Q: The target is a PIN domain-containing protein from Coriobacteriia, possibly a single domain of it.

Target sequence: MNRKLLLDTNILLDAAMEERPEWASASLLMDEFLYEGVTGYVSALSLKDIYYILTKYADEVAARQYILALMDLFEVIPVDGALCRIAALSNEPDFEDGVVRACAEGVPVSFIISRDASAFANSPIRRLSAREYLDLFCDVEEVELPE

Starting minibinder sequence: MSEKEKKRKKFIDEQVKKSQKRLEELLKSGDISKKEIKKFLKYFRLQMSLLFIKNGSEDAFKRIEYIKELLKAI

A: All structures and binding effects here are computed, not measured.

Q: In the first trial, would Q15R make the binder better?

A: Probably, yes, with a large predicted gain. Gln15, on the binder's first helix, only grazes the target's Leu28 and Asp31. Arginine rests against the target's Ser27 and Leu28 and forms a salt bridge with Asp31. Its long stem and positive tip seem to suit a greasy patch beside an acid. Q15R enters the running best.

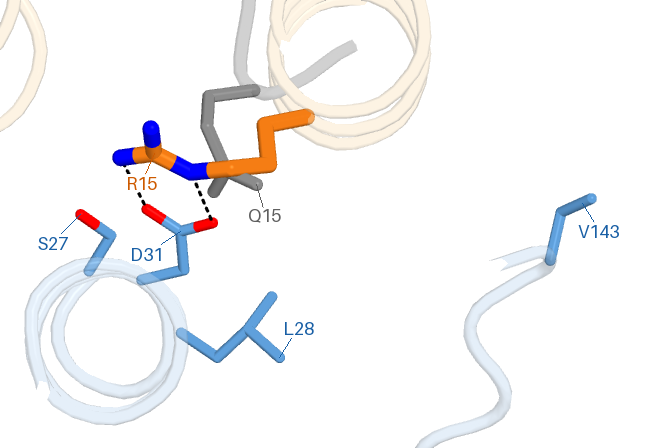
Q15R near the target's Ser27, Leu28 and Asp31, with the old side chain gray, the new one orange and target residues blue. Throughout, dashed lines are the polar contacts of just the one model drawn; the text goes by what most predictions agree on, which may be fewer bonds.

Q: Predict the consequence of F11W+R45A for target engagement.

A: Probably much weaker engagement. On the first helix, tryptophan keeps Phe11's contacts, including the target's Trp23, Ala24 and Leu28, and adds a hydrogen bond to the target's Glu144 backbone. On the second, alanine gives up Arg45's salt bridge with the target's Asp72 and most of its packing. That loss is a plausible cause, but this trial cannot separate the substitutions. Both are dropped.

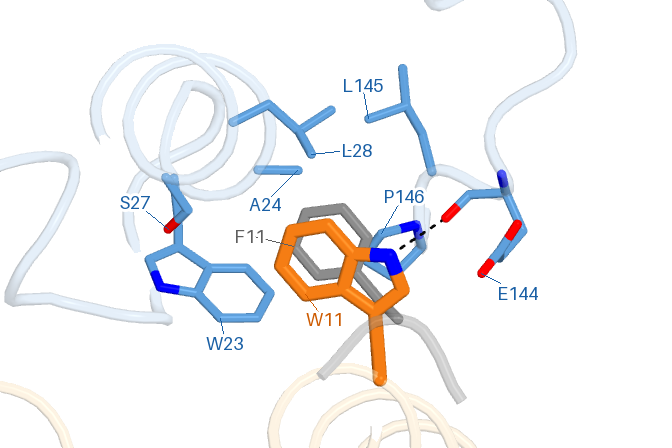
F11W among the target's Trp23, Ala24, Leu28 and Glu144.

Q: Would L50R help or hurt the interaction with the target?

A: Hurt, and badly, in the prediction. Leu50, on the binder's second helix, lies against the target's Ala16 and Tyr66. Arginine keeps Tyr66 and hydrogen-bonds to the target's Ser27 and Ala15 backbone, but leaves Ala16, while the binder's Arg15 loses Ser27. The longer side chain may crowd this spot. Leucine stays.

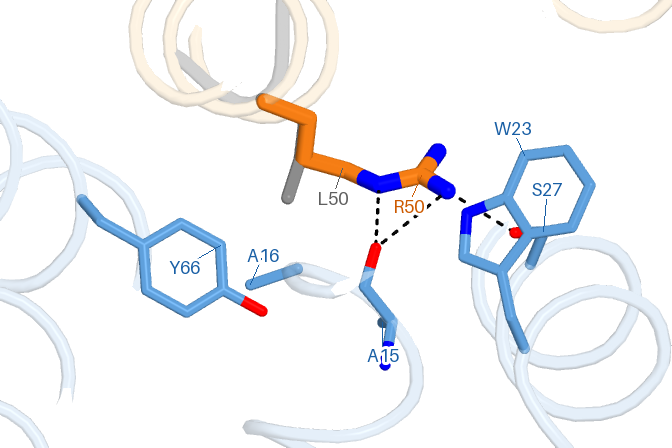
L50R beside the target's Ala15, Ala16, Ser27 and Tyr66.

Q: Would R45H make the binder better?

A: Probably not; predicted binding looks unchanged. Histidine loses the target's Leu68 but still touches Ala69, and it trades the salt bridge to Asp72 for a hydrogen bond. A polar link to that acid may be enough, even without a full charge. The running best keeps arginine.

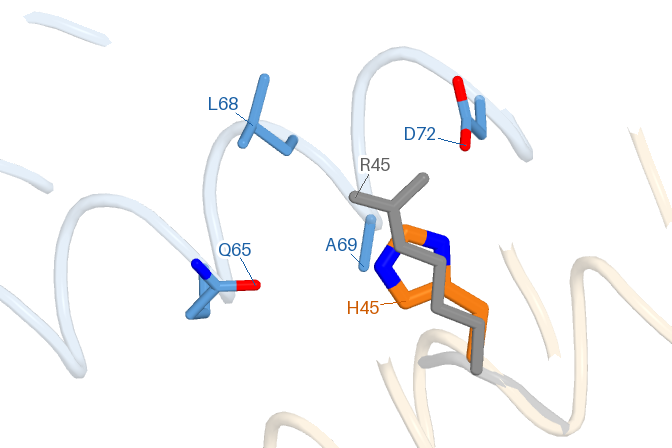
R45H with the target's Leu68, Ala69 and Asp72.

Q: What does F11L+K54N do to target engagement?

A: It probably weakens it greatly, and no reliable bound arrangement emerges. The binder's Phe11 had covered the target's Trp23, Ala24 and Leu28, while Lys54, on the second helix, paired with the target's Glu18. Leucine offers less surface and asparagine has no charge, but there are no trustworthy new contacts to show which matters. Neither is kept.

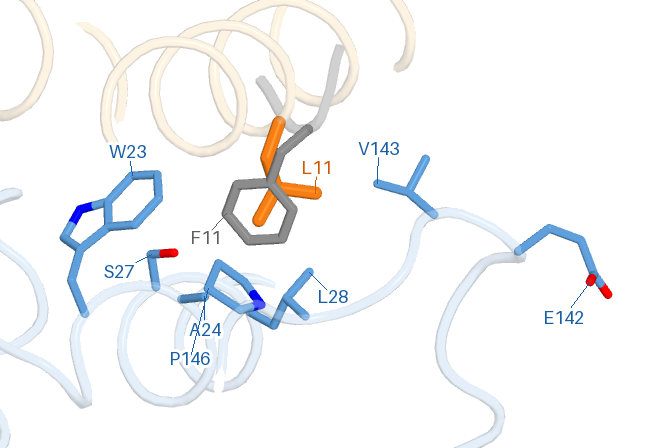
F11L near the target's Trp23, Ala24, Ser27 and Leu28.

Q: Would S19I+Y43W help or hurt?

A: Hurt, according to the prediction. The binder's Ser19, on the first helix, just brushes the target's Leu34, and isoleucine finds no lasting contact. On the second helix, tryptophan swaps Tyr43's hydrogen bond to the target's Asp31 for one to the Met30 backbone and loses Leu73. The larger ring may fit less well, though either substitution could be responsible. The pair is discarded.

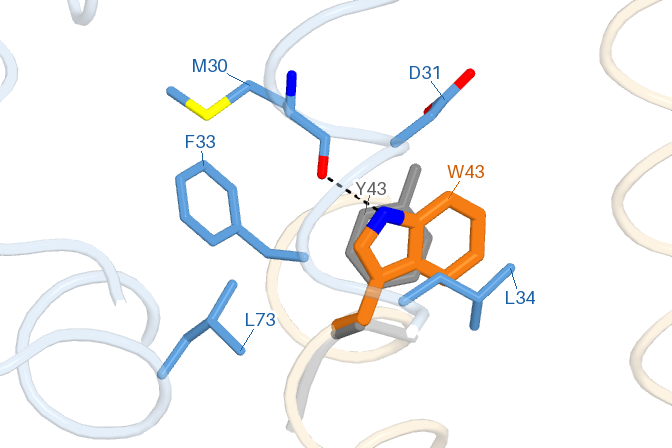
Y43W beside the target's Met30, Asp31, Leu34 and Leu73.

Q: Would R15T+K35H improve the binder?

A: Probably not; predicted binding looks worse. Threonine scarcely reaches the target's Asp31, so Arg15's salt bridge goes, along with its packing on Ser27 and Leu28. Binder position 35, on the second helix, only skims the target's Glu36 with either residue. Given the first trial, losing arginine is the likelier cause. The running best stands.

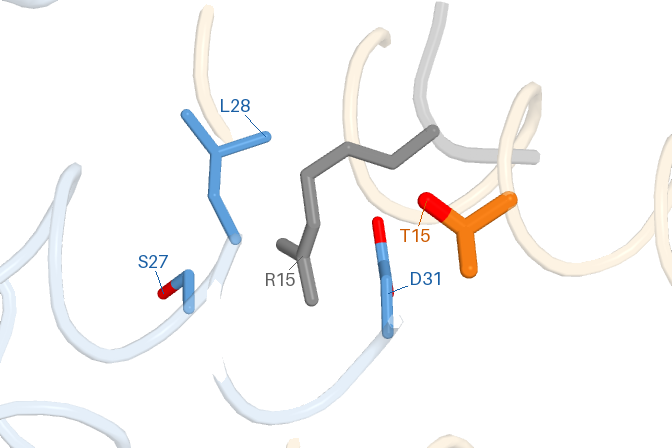
R15T with the target's Ser27, Leu28 and Asp31.

Q: Predict the consequence of R22P+L46K for engagement.

A: Probably far weaker engagement, with no dependable placement on the target. The binder's Arg22 had rested on the target's Leu34 and Tyr35, and its Leu46 on the target's Tyr66, Ala69 and Leu70. Proline could disrupt the first helix, and lysine would bring a charge from the second into a hydrophobic patch. Either might suffice, and both are left behind.

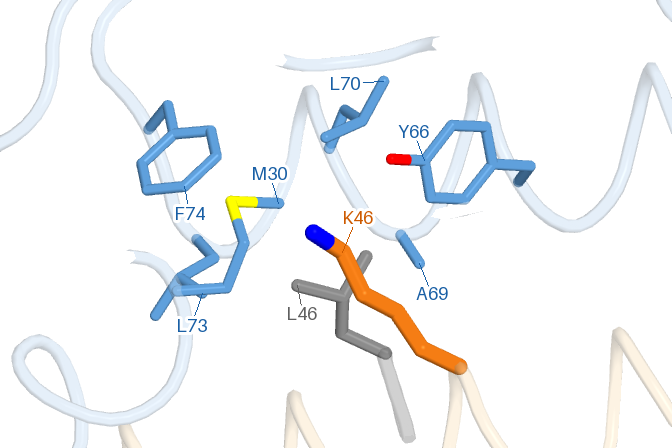
L46K, with the variant laid onto the earlier design's pose, among the target's Tyr66, Ala69 and Leu70.

Q: Does Y43F+F61L help or hurt the interaction?

A: It is predicted to help. Phenylalanine at binder position 43 stays against the target's Asp31 and Leu34, without tyrosine's hydrogen bond to Asp31 or its contact with Leu73. Position 61, on the third helix, touches the target's Gln65 before and after. The hydroxyl appears dispensable, but the contacts do not explain the gain, and neither substitution can be credited alone. Both join the running best.

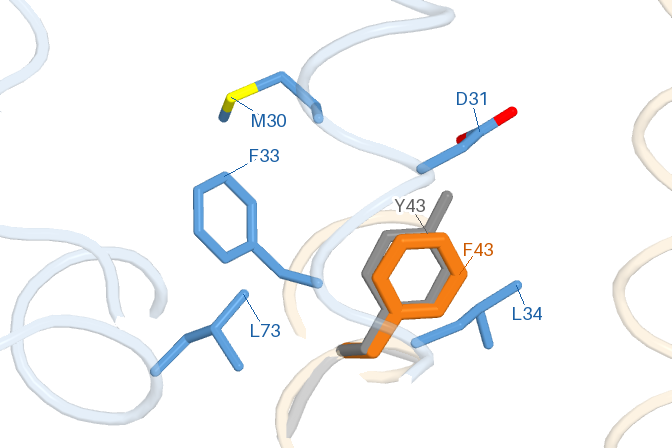
Y43F next to the target's Asp31, Leu34 and Leu73.

Q: On this updated design, would L50R make the binder better?

A: Probably not; the modelled interaction looks worse. Arginine again leaves the target's Ala16, keeps Tyr66 and hydrogen-bonds to Ser27 and the Ala15 backbone. Those bonds apparently do not repay the cost of accommodating a long, positive side chain. Leu50 remains.

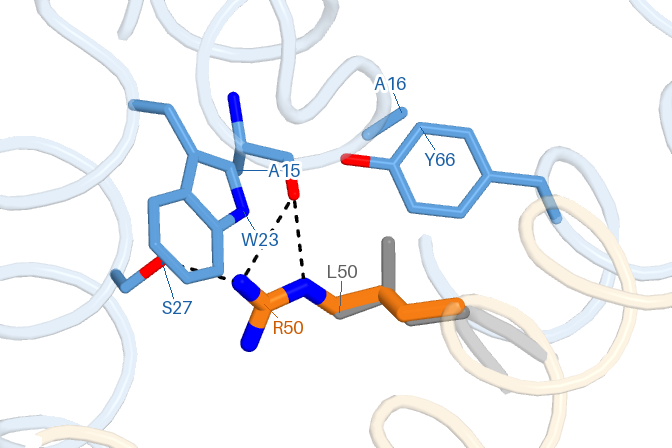
L50R among the target's Ala15, Ala16, Ser27 and Tyr66.

Q: How would L71F affect target engagement?

A: Probably much weaker engagement. Leu71, on the binder's third helix, hardly meets the target's Asp72, and phenylalanine makes no stable target contact. Elsewhere, the binder's Leu46 gains the target's Phe74 and its Ser49 loses the target's Gln65. These shifts do not explain so large a drop, though the ring might disturb the binder's own helix packing. It is not retained.

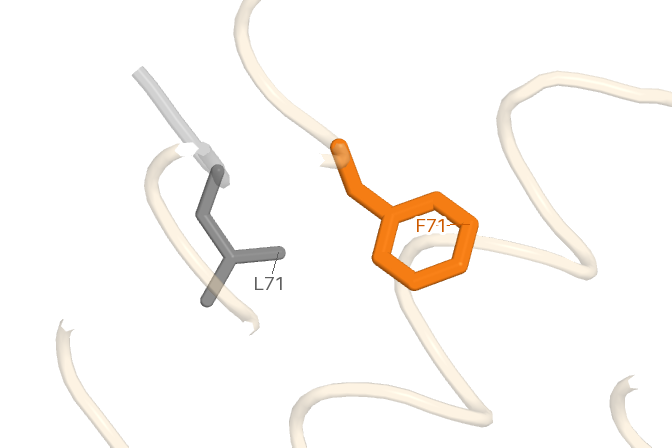
L71F, with the old binder laid onto the new pose and no target residue close enough to draw.

Q: Would R22Q help or hurt the interaction with the target?

A: Hurt, by prediction. Glutamine still lies on the target's Leu34 and Tyr35 but lacks Arg22's hydrogen bond to the Leu34 backbone. Arginine's reach probably helps here, and its charge may suit the nearby target Glu36. Arginine is kept.

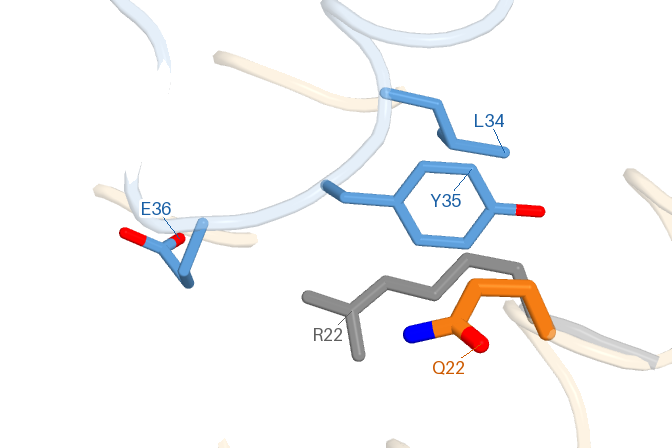
R22Q beside the target's Leu34, Tyr35 and Glu36.

Q: Would R22E make the binder better?

A: Probably not; predicted binding looks far worse. Glutamate holds on to the target's Tyr35 but loses Leu34, backbone hydrogen bond included. The binder's Lys18 also loses its salt bridge with the target's Glu32. Positive, neutral and negative side chains fare progressively worse at position 22, which suggests that this acidic stretch of the target repels another acid. Arg22 stays.

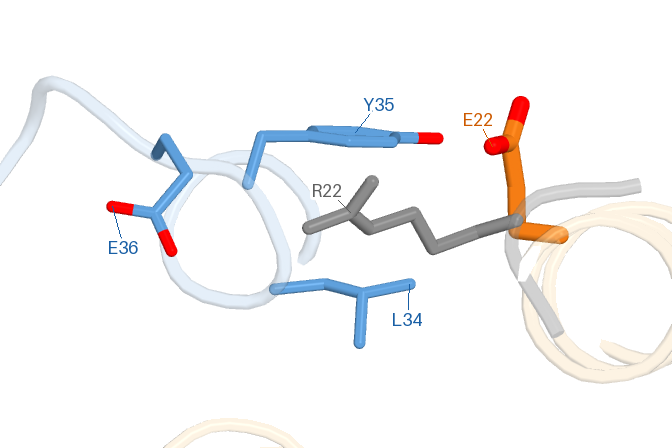
R22E near the target's Leu34, Tyr35 and Glu36.

Q: Predict the consequence of K54L for target engagement.

A: Probably stronger engagement. The binder gives up Lys54's salt bridge with the target's Glu18, and leucine settles against the target's Trp23 instead. The binder's Phe43 also gains the target's Phe33, and its Leu46 gains the target's Met30 and Phe74. Covering an aromatic ring is plausibly worth more than an ion pair competing with water. K54L is carried into the running best.

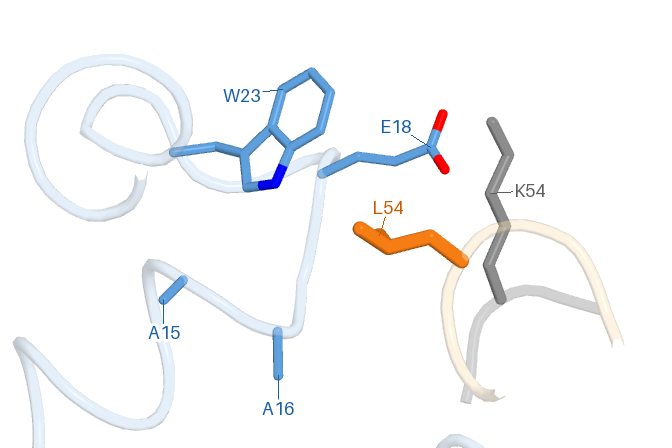
K54L with the target's Glu18 and Trp23.

Q: With Leu54 in place, would L50R help or hurt?

A: Hurt, with a large predicted loss. Arginine makes the same hydrogen bonds as before but gives up leucine's packing on the target's Ala15 and Ala16. The binder's Arg15 again loses the target's Ser27. A penalty that recurs across backgrounds points to a poor local fit, so leucine is retained.

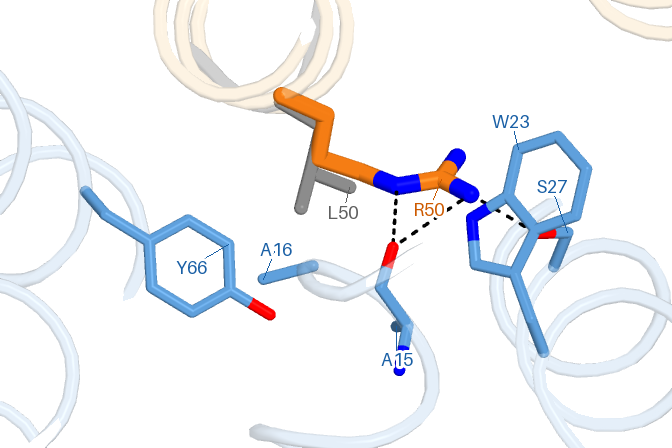
L50R against the target's Ala15, Ala16, Ser27 and Tyr66.

Q: Would L50E improve the binder?

A: Probably not; predicted binding looks about the same. Glutamate keeps the target's Tyr66 and loses Ala15 and Ala16, while the binder's Lys18 gains a salt bridge with the target's Asp31, perhaps compensating. Position 50 can therefore tolerate a charge, and arginine's trouble is more likely its length or positive sign. The running best is unchanged.

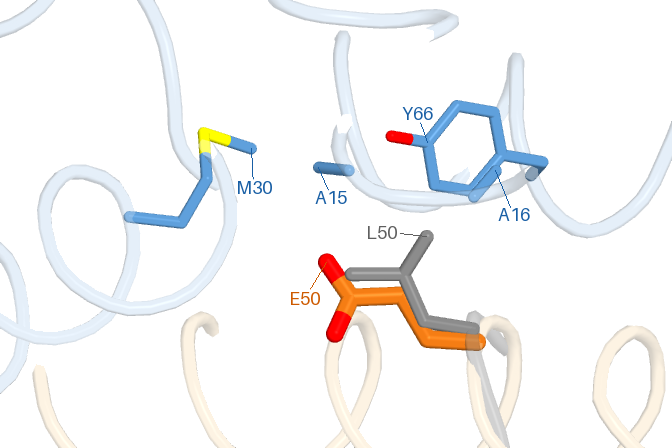
L50E near the target's Ala15, Ala16 and Tyr66.

Q: What is the consequence of R45L for engagement?

A: Probably weaker engagement. Arg45 lies along the target's Leu68 and Ala69 and pairs with Asp72, whereas leucine only grazes Gln65, Ala69 and Asp72. Since histidine kept a hydrogen bond there and held level, the missing polar partner for Asp72 is the likely cost. The substitution is dropped.

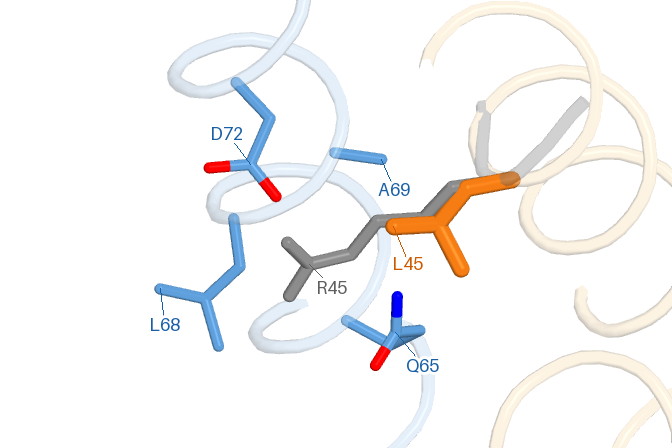
R45L beside the target's Gln65, Leu68, Ala69 and Asp72.

Q: Would F11W on its own help or hurt?

A: Hurt, the prediction says. Tryptophan touches the same target residues as Phe11: Trp23, Ala24, Ser27, Leu28 and Val143. However, the binder's Arg8 loses packing on the target's Glu18, its Arg15 on Ser27 and its Lys18 on Tyr35. The bigger ring may nudge the first helix out of place. Phenylalanine stays.

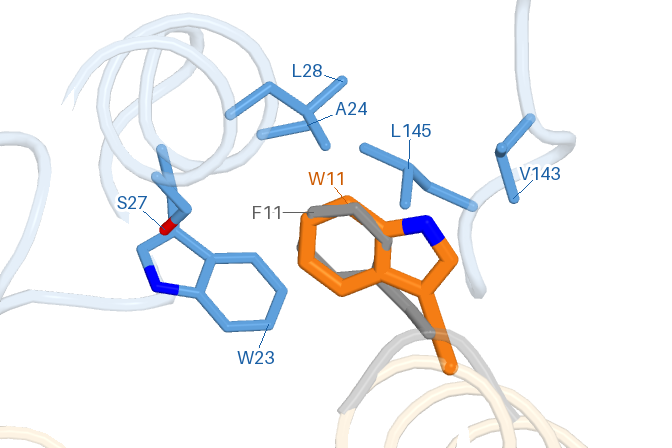
F11W among the target's Trp23, Ala24, Ser27, Leu28 and Val143.

Q: Which design comes out best overall?

A: The one carrying Q15R+Y43F+K54L+F61L. It is predicted to bind far better than the starting design, with a confidently modelled interface.

Final sequence: MSEKEKKRKKFIDERVKKSQKRLEELLKSGDISKKEIKKFLKFFRLQMSLLFILNGSEDALKRIEYIKELLKAI

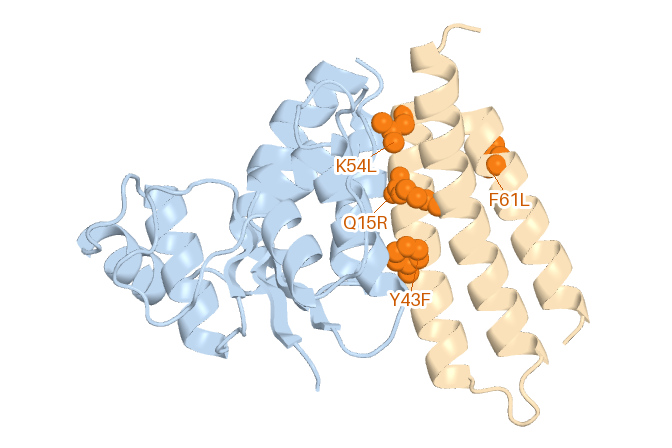
The whole final complex, with the target pale blue, the binder pale orange and side chains that differ from the start as orange spheres.

Q: What does this target want from a binder?

A: The predictions favor hydrophobic packing from the first two helices, flanked by positive side chains. The binder's Phe11 covers the target's Trp23, Ala24 and Leu28, and its Leu54 also meets Trp23. The binder's Phe43 lies on the target's Phe33 and Leu34, though its benefit appears only together with Leu61. Its Leu46 fills the patch around the target's Met30, Tyr66 and Leu70, and its Leu50 sits by Ala16 and Tyr66, where glutamate is also tolerated.

Around that core, the predictions favor arginine at binder position 15 for the target's Asp31, arginine at 22 over the target's Leu34 and Tyr35, and arginine or histidine at 45 for the target's Asp72.

They disfavor tryptophan at binder position 11, glutamine and especially glutamate at 22, leucine at 45, arginine at 50 and phenylalanine at 71. Proline at 22 and lysine at 46 are suspect, but appear only as a pair. Extra hydrogen bonds do not guarantee better predicted binding when a side chain fits poorly.